# Editing a minibinder against a DUF2218 domain-containing protein

The target is a protein containing DUF2218, a domain of unknown function. Its binding site is built largely from helices, with neighboring strands and loops, and mixes hydrophobic side chains with charged ones.

Target sequence: MRRSRVHHTGRPFARTQESPMPTSLGRATTDAAPRYAKQLASHFGRKIPSEATPDGGHRLTFQQTDVLLQPAADHLLIRVTAPDASALSSIREVVGSHLERFGQRNELSVTWDEPSDD

Starting minibinder, 69 residues long: SFVEMMRRMIKEGLAPPREIERMLKDRADEVQRRLKAGGLGRRERRRLYAERGHLMVLYLNNILDHPDQ

Here is the predicted structure of the unmutated complex.
């Protein structure tokens, strides 16, 4: 009997590499999230396509990179999706530094979670 | 390197922001074309990915720092 693959719970080790685009999530504590999101989107939007989202956020798309700015009552959520880890790191640096500069008077700071596909 | 030259030009104010933008974009497009074309060894691909990252940072910072351009 040819050993038809018995469906076991175990799987062969296969290293799945880079199928999904890496994504990183950042948060900045503020009660002015809509204003900061709009400010950042407006500054990018002069050169980079920008659109409002139904939930009051802003989405910017450029060169296979996606930046979603989603305001909440007590924080700004920032989601970055990029084609690779190098691009992801670069975009986080740019977005974070400029947002922190906008909120410097209020000591705004962005904290990033560990990337999912780093 | 190109990235080091651009950093110096930006820091020293040696070119208008519009020209900085054009130079960075042209170089980034060239790097991207080389990455898409394939045929590169692993070391060269890593070098180009790193350069693309630096070019992207410089390009976006130039846009954000010069809103009147």
């Amino acid at each position: 009997m040819r050993r038809s693959r018995v469906h076991h719970t175990g799987r062969p080790f296969a290293r799945t590499q880079e199928s999904p685009m890496p994504t990183s999530l950042g948060r900045a504590t503020t009660d002015a999230a809509p204003r900061y999101a709009k400010q950042l989107a407006s500054h990018f939007g002069r050169k980079i396509p920008s659109e409002a989202t139904p939930d009051g956020g802003h989405r910017l798309t450029f060169q296979q990179t996606d930046v979603l700015l989603q305001p909440a009552a007590d924080h700004l959520l920032i989601r970055v999706t990029a084609p690779d880890a190098s691009a992801l790191s670069s975009i986080r640096e740019v977005v974070g530094s400029h947002l922190e500069r906008f909120g410097q008077r209020n000591e705004l700071s962005v904290t990033w979670d560990e990337p999912s596909d780093d | 390197s190109f990235v080091e030259m651009m950093r110096r030009m930006i820091k020293e104010g040696l070119a208008p922001p519009r020209e900085i933008e054009r130079m960075l974009k042209d170089r980034a497009d060239e790097v991207q074309r080389r990455l898409k074309a394939g045929g590169l060894g692993r070391r060269e691909r890593r070098r180009l990915y790193a350069e693309r990252g630096h070019l992207m940072v410089l390009y976006l910072n130039n846009i954000l720092d010069h809103p009147d351009q």

Every structure and binding outcome here comes from computation, not measurement.

The starting binder docks mainly through its third helix. Each mutant is compared with the parent sequence, meaning the best design up to that point.

## Leu60Phe and Ile63Leu

Binder Leu60 rests against target Phe44, Phe62 and Val94, while binder Ile63 lies against target Lys47. According to the structural model, editing both decreases binding, so the parent sequence stays. The mutant cannot be placed reliably on the target, and neither edit can be blamed alone.

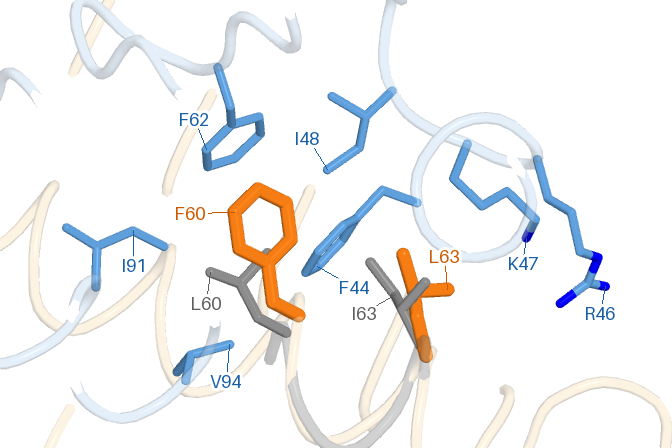
Leu60Phe and Ile63Leu, with old side chains in gray, new ones in orange, and target residues including Phe44, Lys47 and Phe62 in blue. Here and below, any dashes link polar atoms that lie close in one sampled model; only those that persist from model to model count as bonds in the text.

## Tyr49Glu

Binder Tyr49 leans on target Asp84 and makes a backbone hydrogen bond with target Ser86. Predicted binding after Tyr49Glu: greatly improved. The edit joins the parent sequence.

Glu49 still touches Asp84, bringing like charges together, which hardly explains a gain. Elsewhere, binder Met56 and Tyr59 now reach target Phe62, so removing the bulky ring may let the helix settle better.

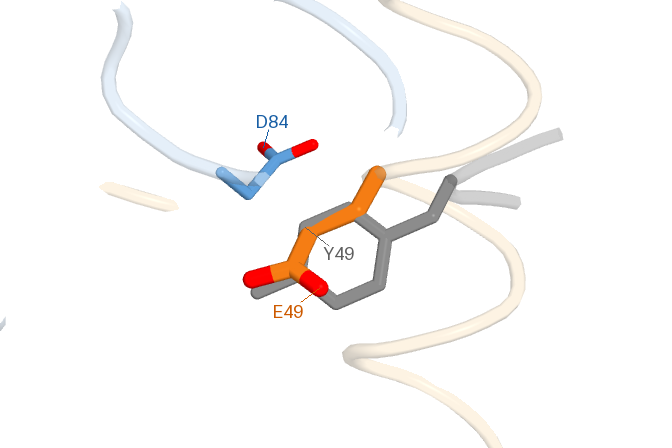
Tyr49Glu beside target Asp84.

## Arg52Met

Binder Arg52 contacts Pro83 and forms a salt bridge with Asp84, both in a target loop. If Arg52Met is engineered into this binder, the target is expected to find it a far looser partner. Arg52 stays.

No dependable pose emerges, but neutral methionine cannot form a salt bridge, a plausible cause.

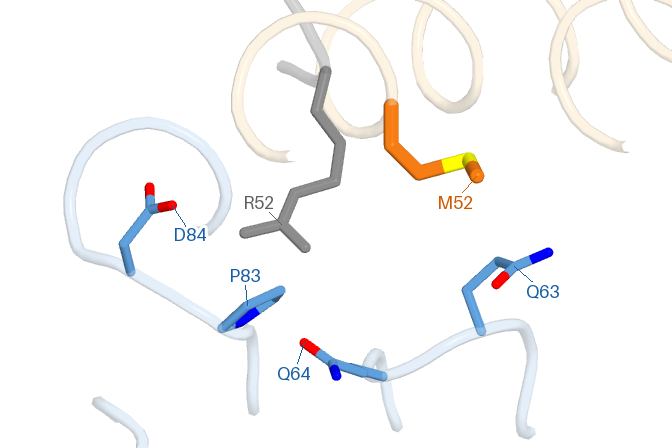
Arg52Met near target Gln63, Gln64, Pro83 and Asp84.

## Arg52Leu

The same arginine, paired with target Asp84, now becomes leucine. In the structural model, this sharply decreases binding, and the edit is dropped.

Leu52 makes no lasting contact, and binder Gly53 loses its backbone hydrogen bond to target Ser90. New packing elsewhere does not compensate. Both hydrophobic replacements suggest that this position depends on arginine's reach and positive charge.

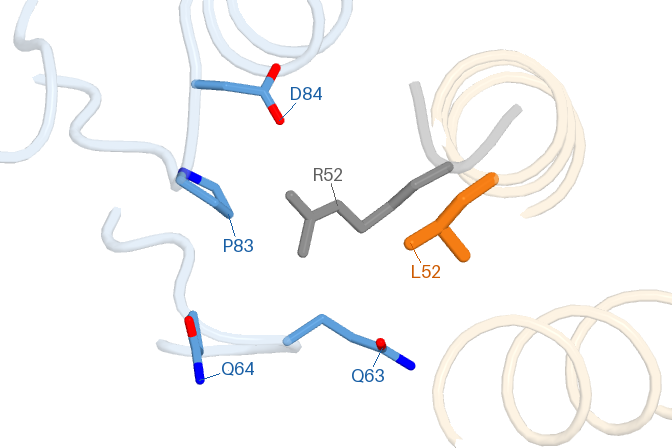
Arg52Leu with target Pro83 and Asp84 nearby.

## Asp65His

Near the end of the third helix, binder Asp65 forms a salt bridge with target Arg101. Computed binding after Asp65His: greatly reduced. The parent sequence keeps aspartate.

His65 settles against target His98 instead, apparently a poor exchange for a charge pair.

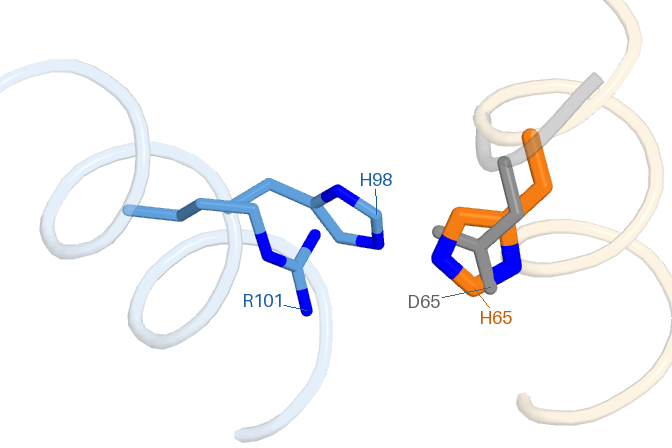
Asp65His beside target His98 and Arg101.

## His54Ala

Binder His54 only grazes target Ser90. With His54Ala built in, the target is predicted to find the binder a tighter partner, and the edit is carried forward.

Ala54 grazes Ser90 too, and binder Tyr59 loses touch with target Phe62, so the contacts do not explain the gain. Alanine's strong preference for helices may help.

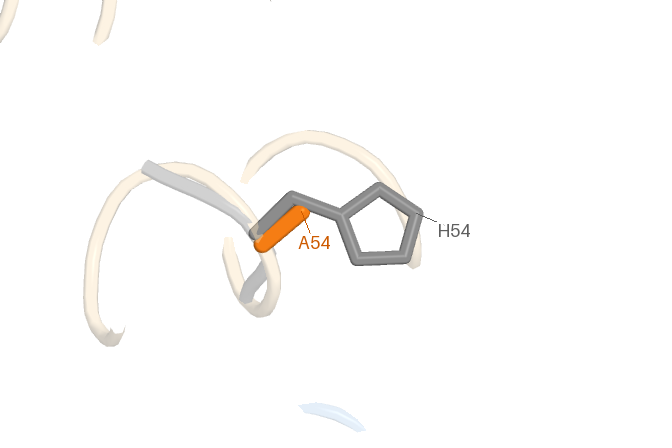
His54Ala, with no target residue close enough to be drawn.

## Ala50Thr

Binder Ala50 sits at the rim, just brushing target Ser86. According to the structural model, Ala50Thr leaves binding essentially unaffected, and it is not adopted.

Threonine makes the same marginal contact, which probably gives its hydroxyl little to contribute.

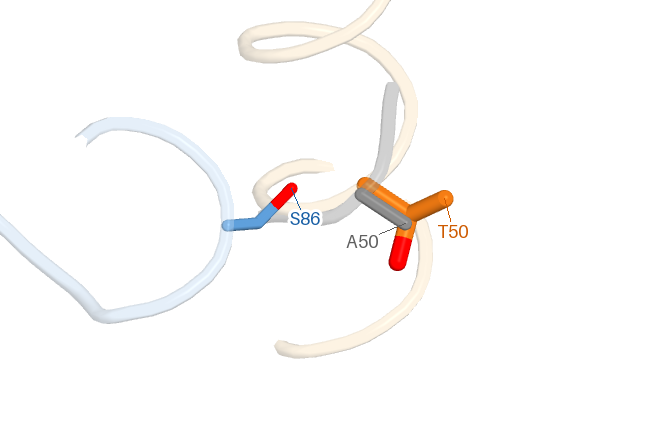
Ala50Thr next to target Ser86.

## Ile63Trp

Binder Ile63 lies against target Lys47 and has a backbone hydrogen bond with target Arg46. Modelled binding after Ile63Trp: much reduced. Isoleucine stays.

Tryptophan reaches target Lys47, Ile48 and Phe62, but the hydrogen bond disappears. Binder Glu21, Arg52 and Leu60 also lose their packing against target Lys47, Pro83 and Phe44, respectively. The large ring seems to gain local contact by disturbing the wider fit.

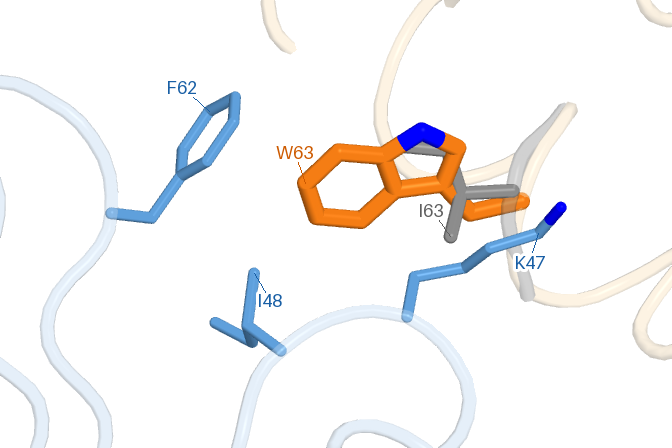
Ile63Trp near target Lys47, Ile48 and Phe62, with the old binder laid onto the new pose.

## Glu49Gln

Binder Glu49 touches the similarly charged target Asp84, and glutamine offers the same shape without the charge. If Glu49Gln is introduced, the target is expected to find a largely unchanged partner. Glu49 remains.

Gln49 keeps the Asp84 contact and regains the backbone hydrogen bond to target Ser86. The earlier gain here therefore probably owes more to losing tyrosine than to acquiring a charge.

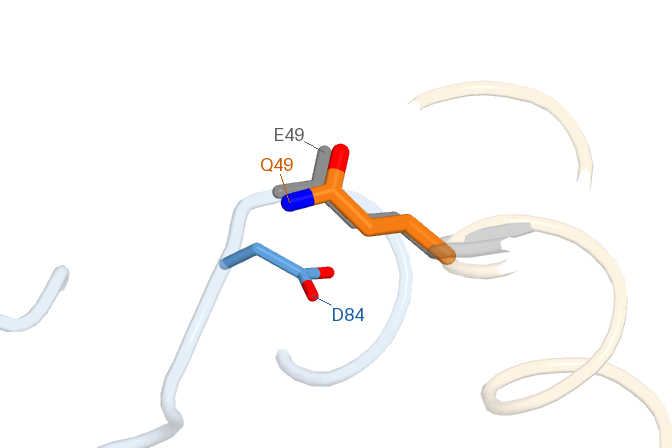
Glu49Gln beside target Asp84.

## Ile63Gln and Asp65Thr

Binder Ile63 engages target Arg46 and Lys47, while binder Asp65 pairs with target Arg101. The structural model has these edits together decreasing binding steeply, and neither is kept.

There is no trustworthy pose to inspect. Losing either hydrophobic packing or the salt bridge could matter, and this mutant cannot separate them.

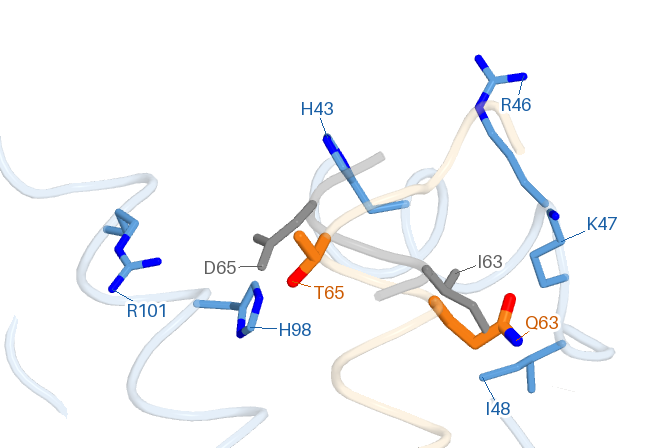
Ile63Gln and Asp65Thr among target residues including Arg46, Lys47 and Arg101.

## Leu64Asn

Binder Leu64 nestles against target His43, Phe44 and His98. Predicted binding after Leu64Asn: about the same. The parent sequence keeps leucine.

Asparagine touches the same residues. The histidines may make this spot polar enough to accept an amide of roughly leucine's size.

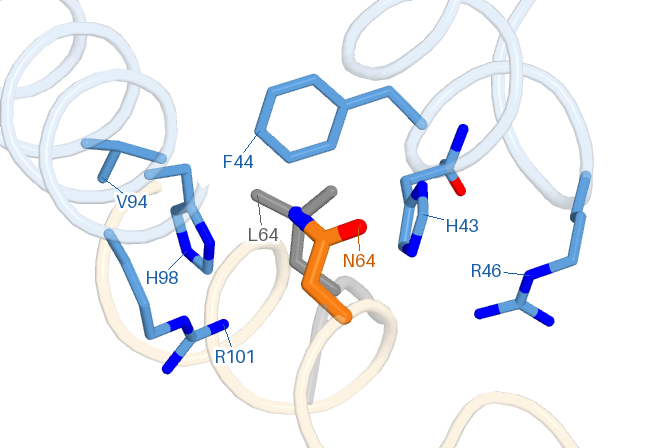
Leu64Asn facing target His43, Phe44 and His98.

## Leu60Met

Binder Leu60 occupies the hydrophobic patch of target Phe44, Phe62 and Val94. With methionine there, the target is predicted to find the binder a looser partner, so Leu60 stays.

Met60 retains Phe44 and Val94 but trades Phe62 for target Ile91. A flexible, unbranched chain may fill this patch less snugly than leucine.

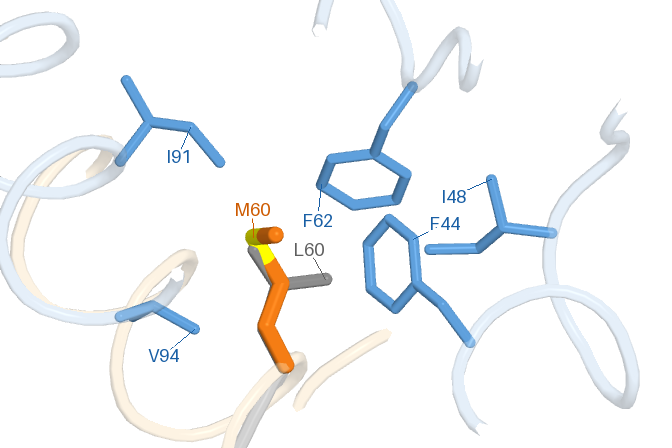
Leu60Met among target Phe44, Ile48, Phe62, Ile91 and Val94.

## Leu60Ser

The same leucine, on the same patch, now becomes a small polar residue. According to the structural model, Leu60Ser greatly decreases binding, and it is set aside.

Serine still touches target Phe44 and Val94, but both it and binder Met56 are out of contact with target Phe62. It probably leaves the patch underfilled and puts a hydroxyl in oily surroundings.

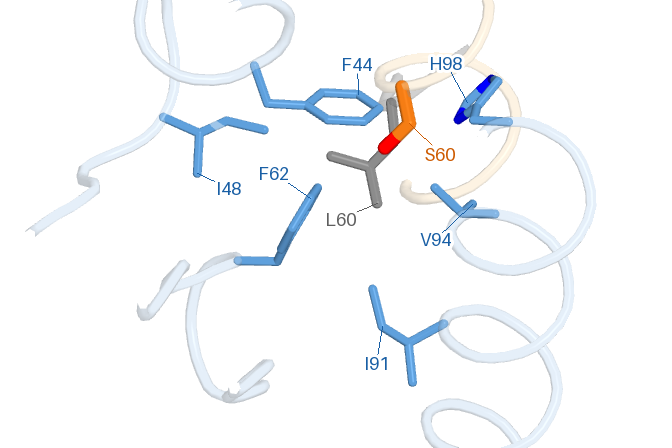
Leu60Ser with target residues including Phe44, Phe62 and Val94.

## Ala28Leu and Ala50Glu

Ala28, on the binder's second helix, only skims target Gln63, as binder Ala50 does target Ser86. Computed binding after both edits: improved. Both enter the parent sequence.

Leu28 presses against target Phe62 and Gln63, and binder Asp29 gains a hydrogen bond to that glutamine. Binder Tyr59 and Leu60 pick up target Phe62 and Ile48, respectively, though some other contacts lapse. Glu50 remains marginal. Leucine's added packing looks the likelier cause, but neither edit is tested alone.

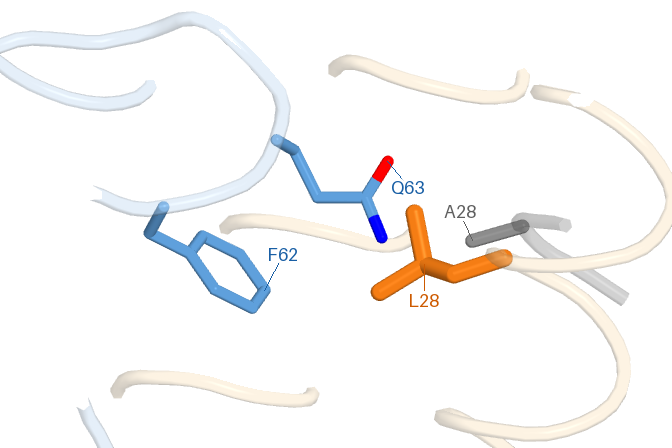
Ala28Leu beside target Phe62 and Gln63.

## Gly41Ile

Gly41 lies in a binder loop with no consistent target contact. If Gly41Ile is engineered in, the target is expected to find much the same partner. Glycine stays.

Isoleucine finds no stable contact either, which likely explains the indifference.

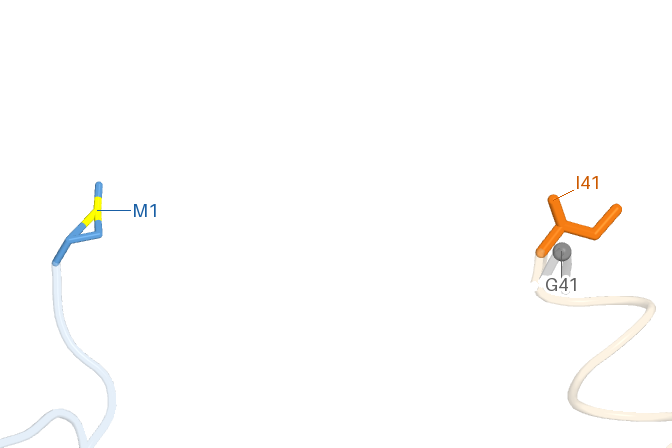
Gly41Ile with target Met1.

## Leu28Met

Binder Leu28 sits against target Phe62 and Gln63. In the structural model, Leu28Met leaves binding about where it was, and the parent sequence stands.

Methionine keeps both contacts, suggesting that this position is less particular about shape than binder position 60.

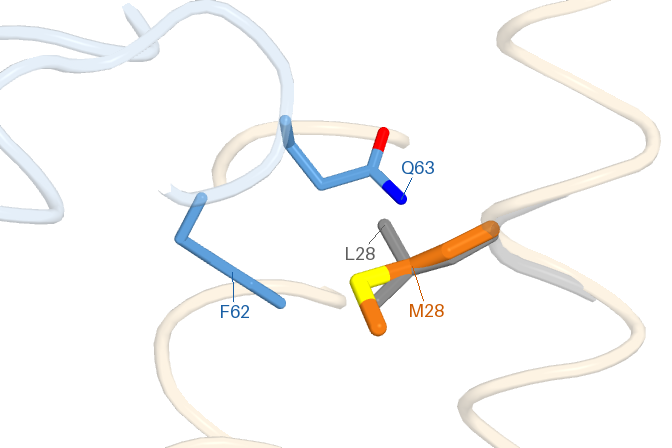
Leu28Met next to target Phe62 and Gln63.

## Leu40Ser

Binder Leu40 is another loop residue without a regular partner on the target. Predicted binding after Leu40Ser: essentially unchanged. Leucine is retained.

Serine is equally unengaged, consistent with this loop contributing little to the interface.

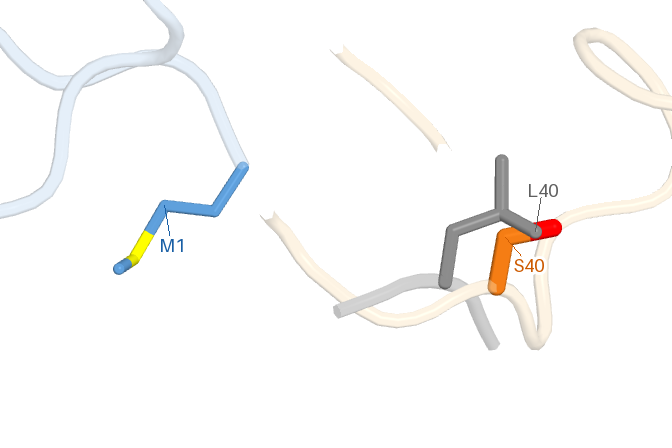
Leu40Ser with target Met1.

## Leu60Phe and Leu64Tyr

Binder Leu60 now contacts target Phe44, Ile48, Phe62 and Val94, and binder Leu64 contacts target His43, Phe44 and His98. With both made aromatic, the target is predicted to find a looser partner. Neither edit is kept.

Both rings preserve those contacts. Phe60 adds target Ile91, while Tyr64 adds target Arg101 and Phe102 and a backbone hydrogen bond to His43. However, binder Leu28 loses target Gln63, and binder Met56 shifts off target Phe62. Crowding is a possible cause. Both mutants containing Leu60Phe fare worse, but each carries another edit.

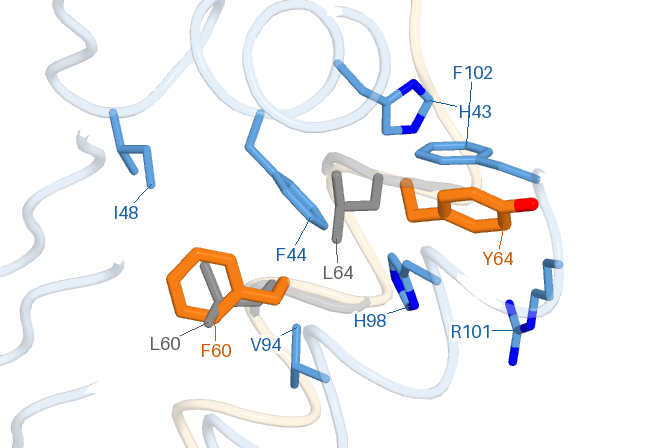
Leu60Phe and Leu64Tyr among target residues including His43, Phe44, Val94 and Phe102.

## The design with Ala28Leu, Tyr49Glu, Ala50Glu and His54Ala

The best design overall carries these four edits. It is predicted to bind far better than the start, and its interface is modelled with confidence.

Final sequence: SFVEMMRRMIKEGLAPPREIERMLKDRLDEVQRRLKAGGLGRRERRRLEEERGALMVLYLNNILDHPDQ

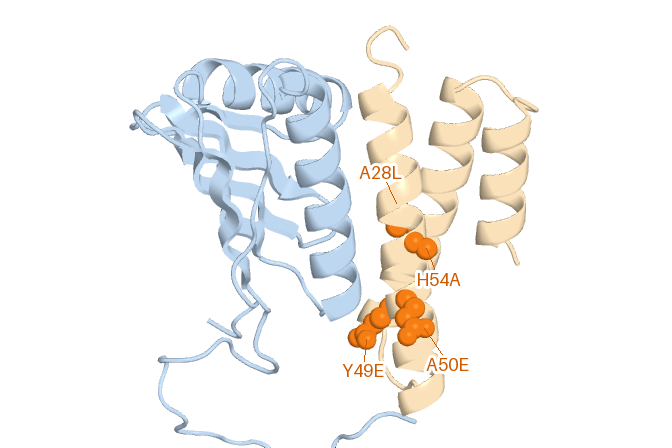
The final complex, with the target in pale blue, the binder in pale orange, and side chains that differ from the start as orange spheres.

## What this target wants from a binder

The predictions favor a helix with a hydrophobic middle and a salt bridge toward each end: binder Arg52 with target Asp84, and binder Asp65 with target Arg101. Between them, leucine is the best residue tried at binder position 60, facing target Phe44, Phe62 and Val94, and isoleucine is preferred at 63, against target Lys47.

Around that core, the favored binder has glutamate or glutamine at 49 and alanine at 54. It also has leucine or methionine at 28, a benefit seen only alongside Glu50. Binder position 64 accepts leucine or asparagine, and loop positions 40 and 41 appear to matter little.

The predictions argue against giving up either salt bridge, putting methionine or serine at 60, or placing tyrosine at 49 or tryptophan at 63. Aromatic rings at both 60 and 64 also fare worse, even though they touch more of the target.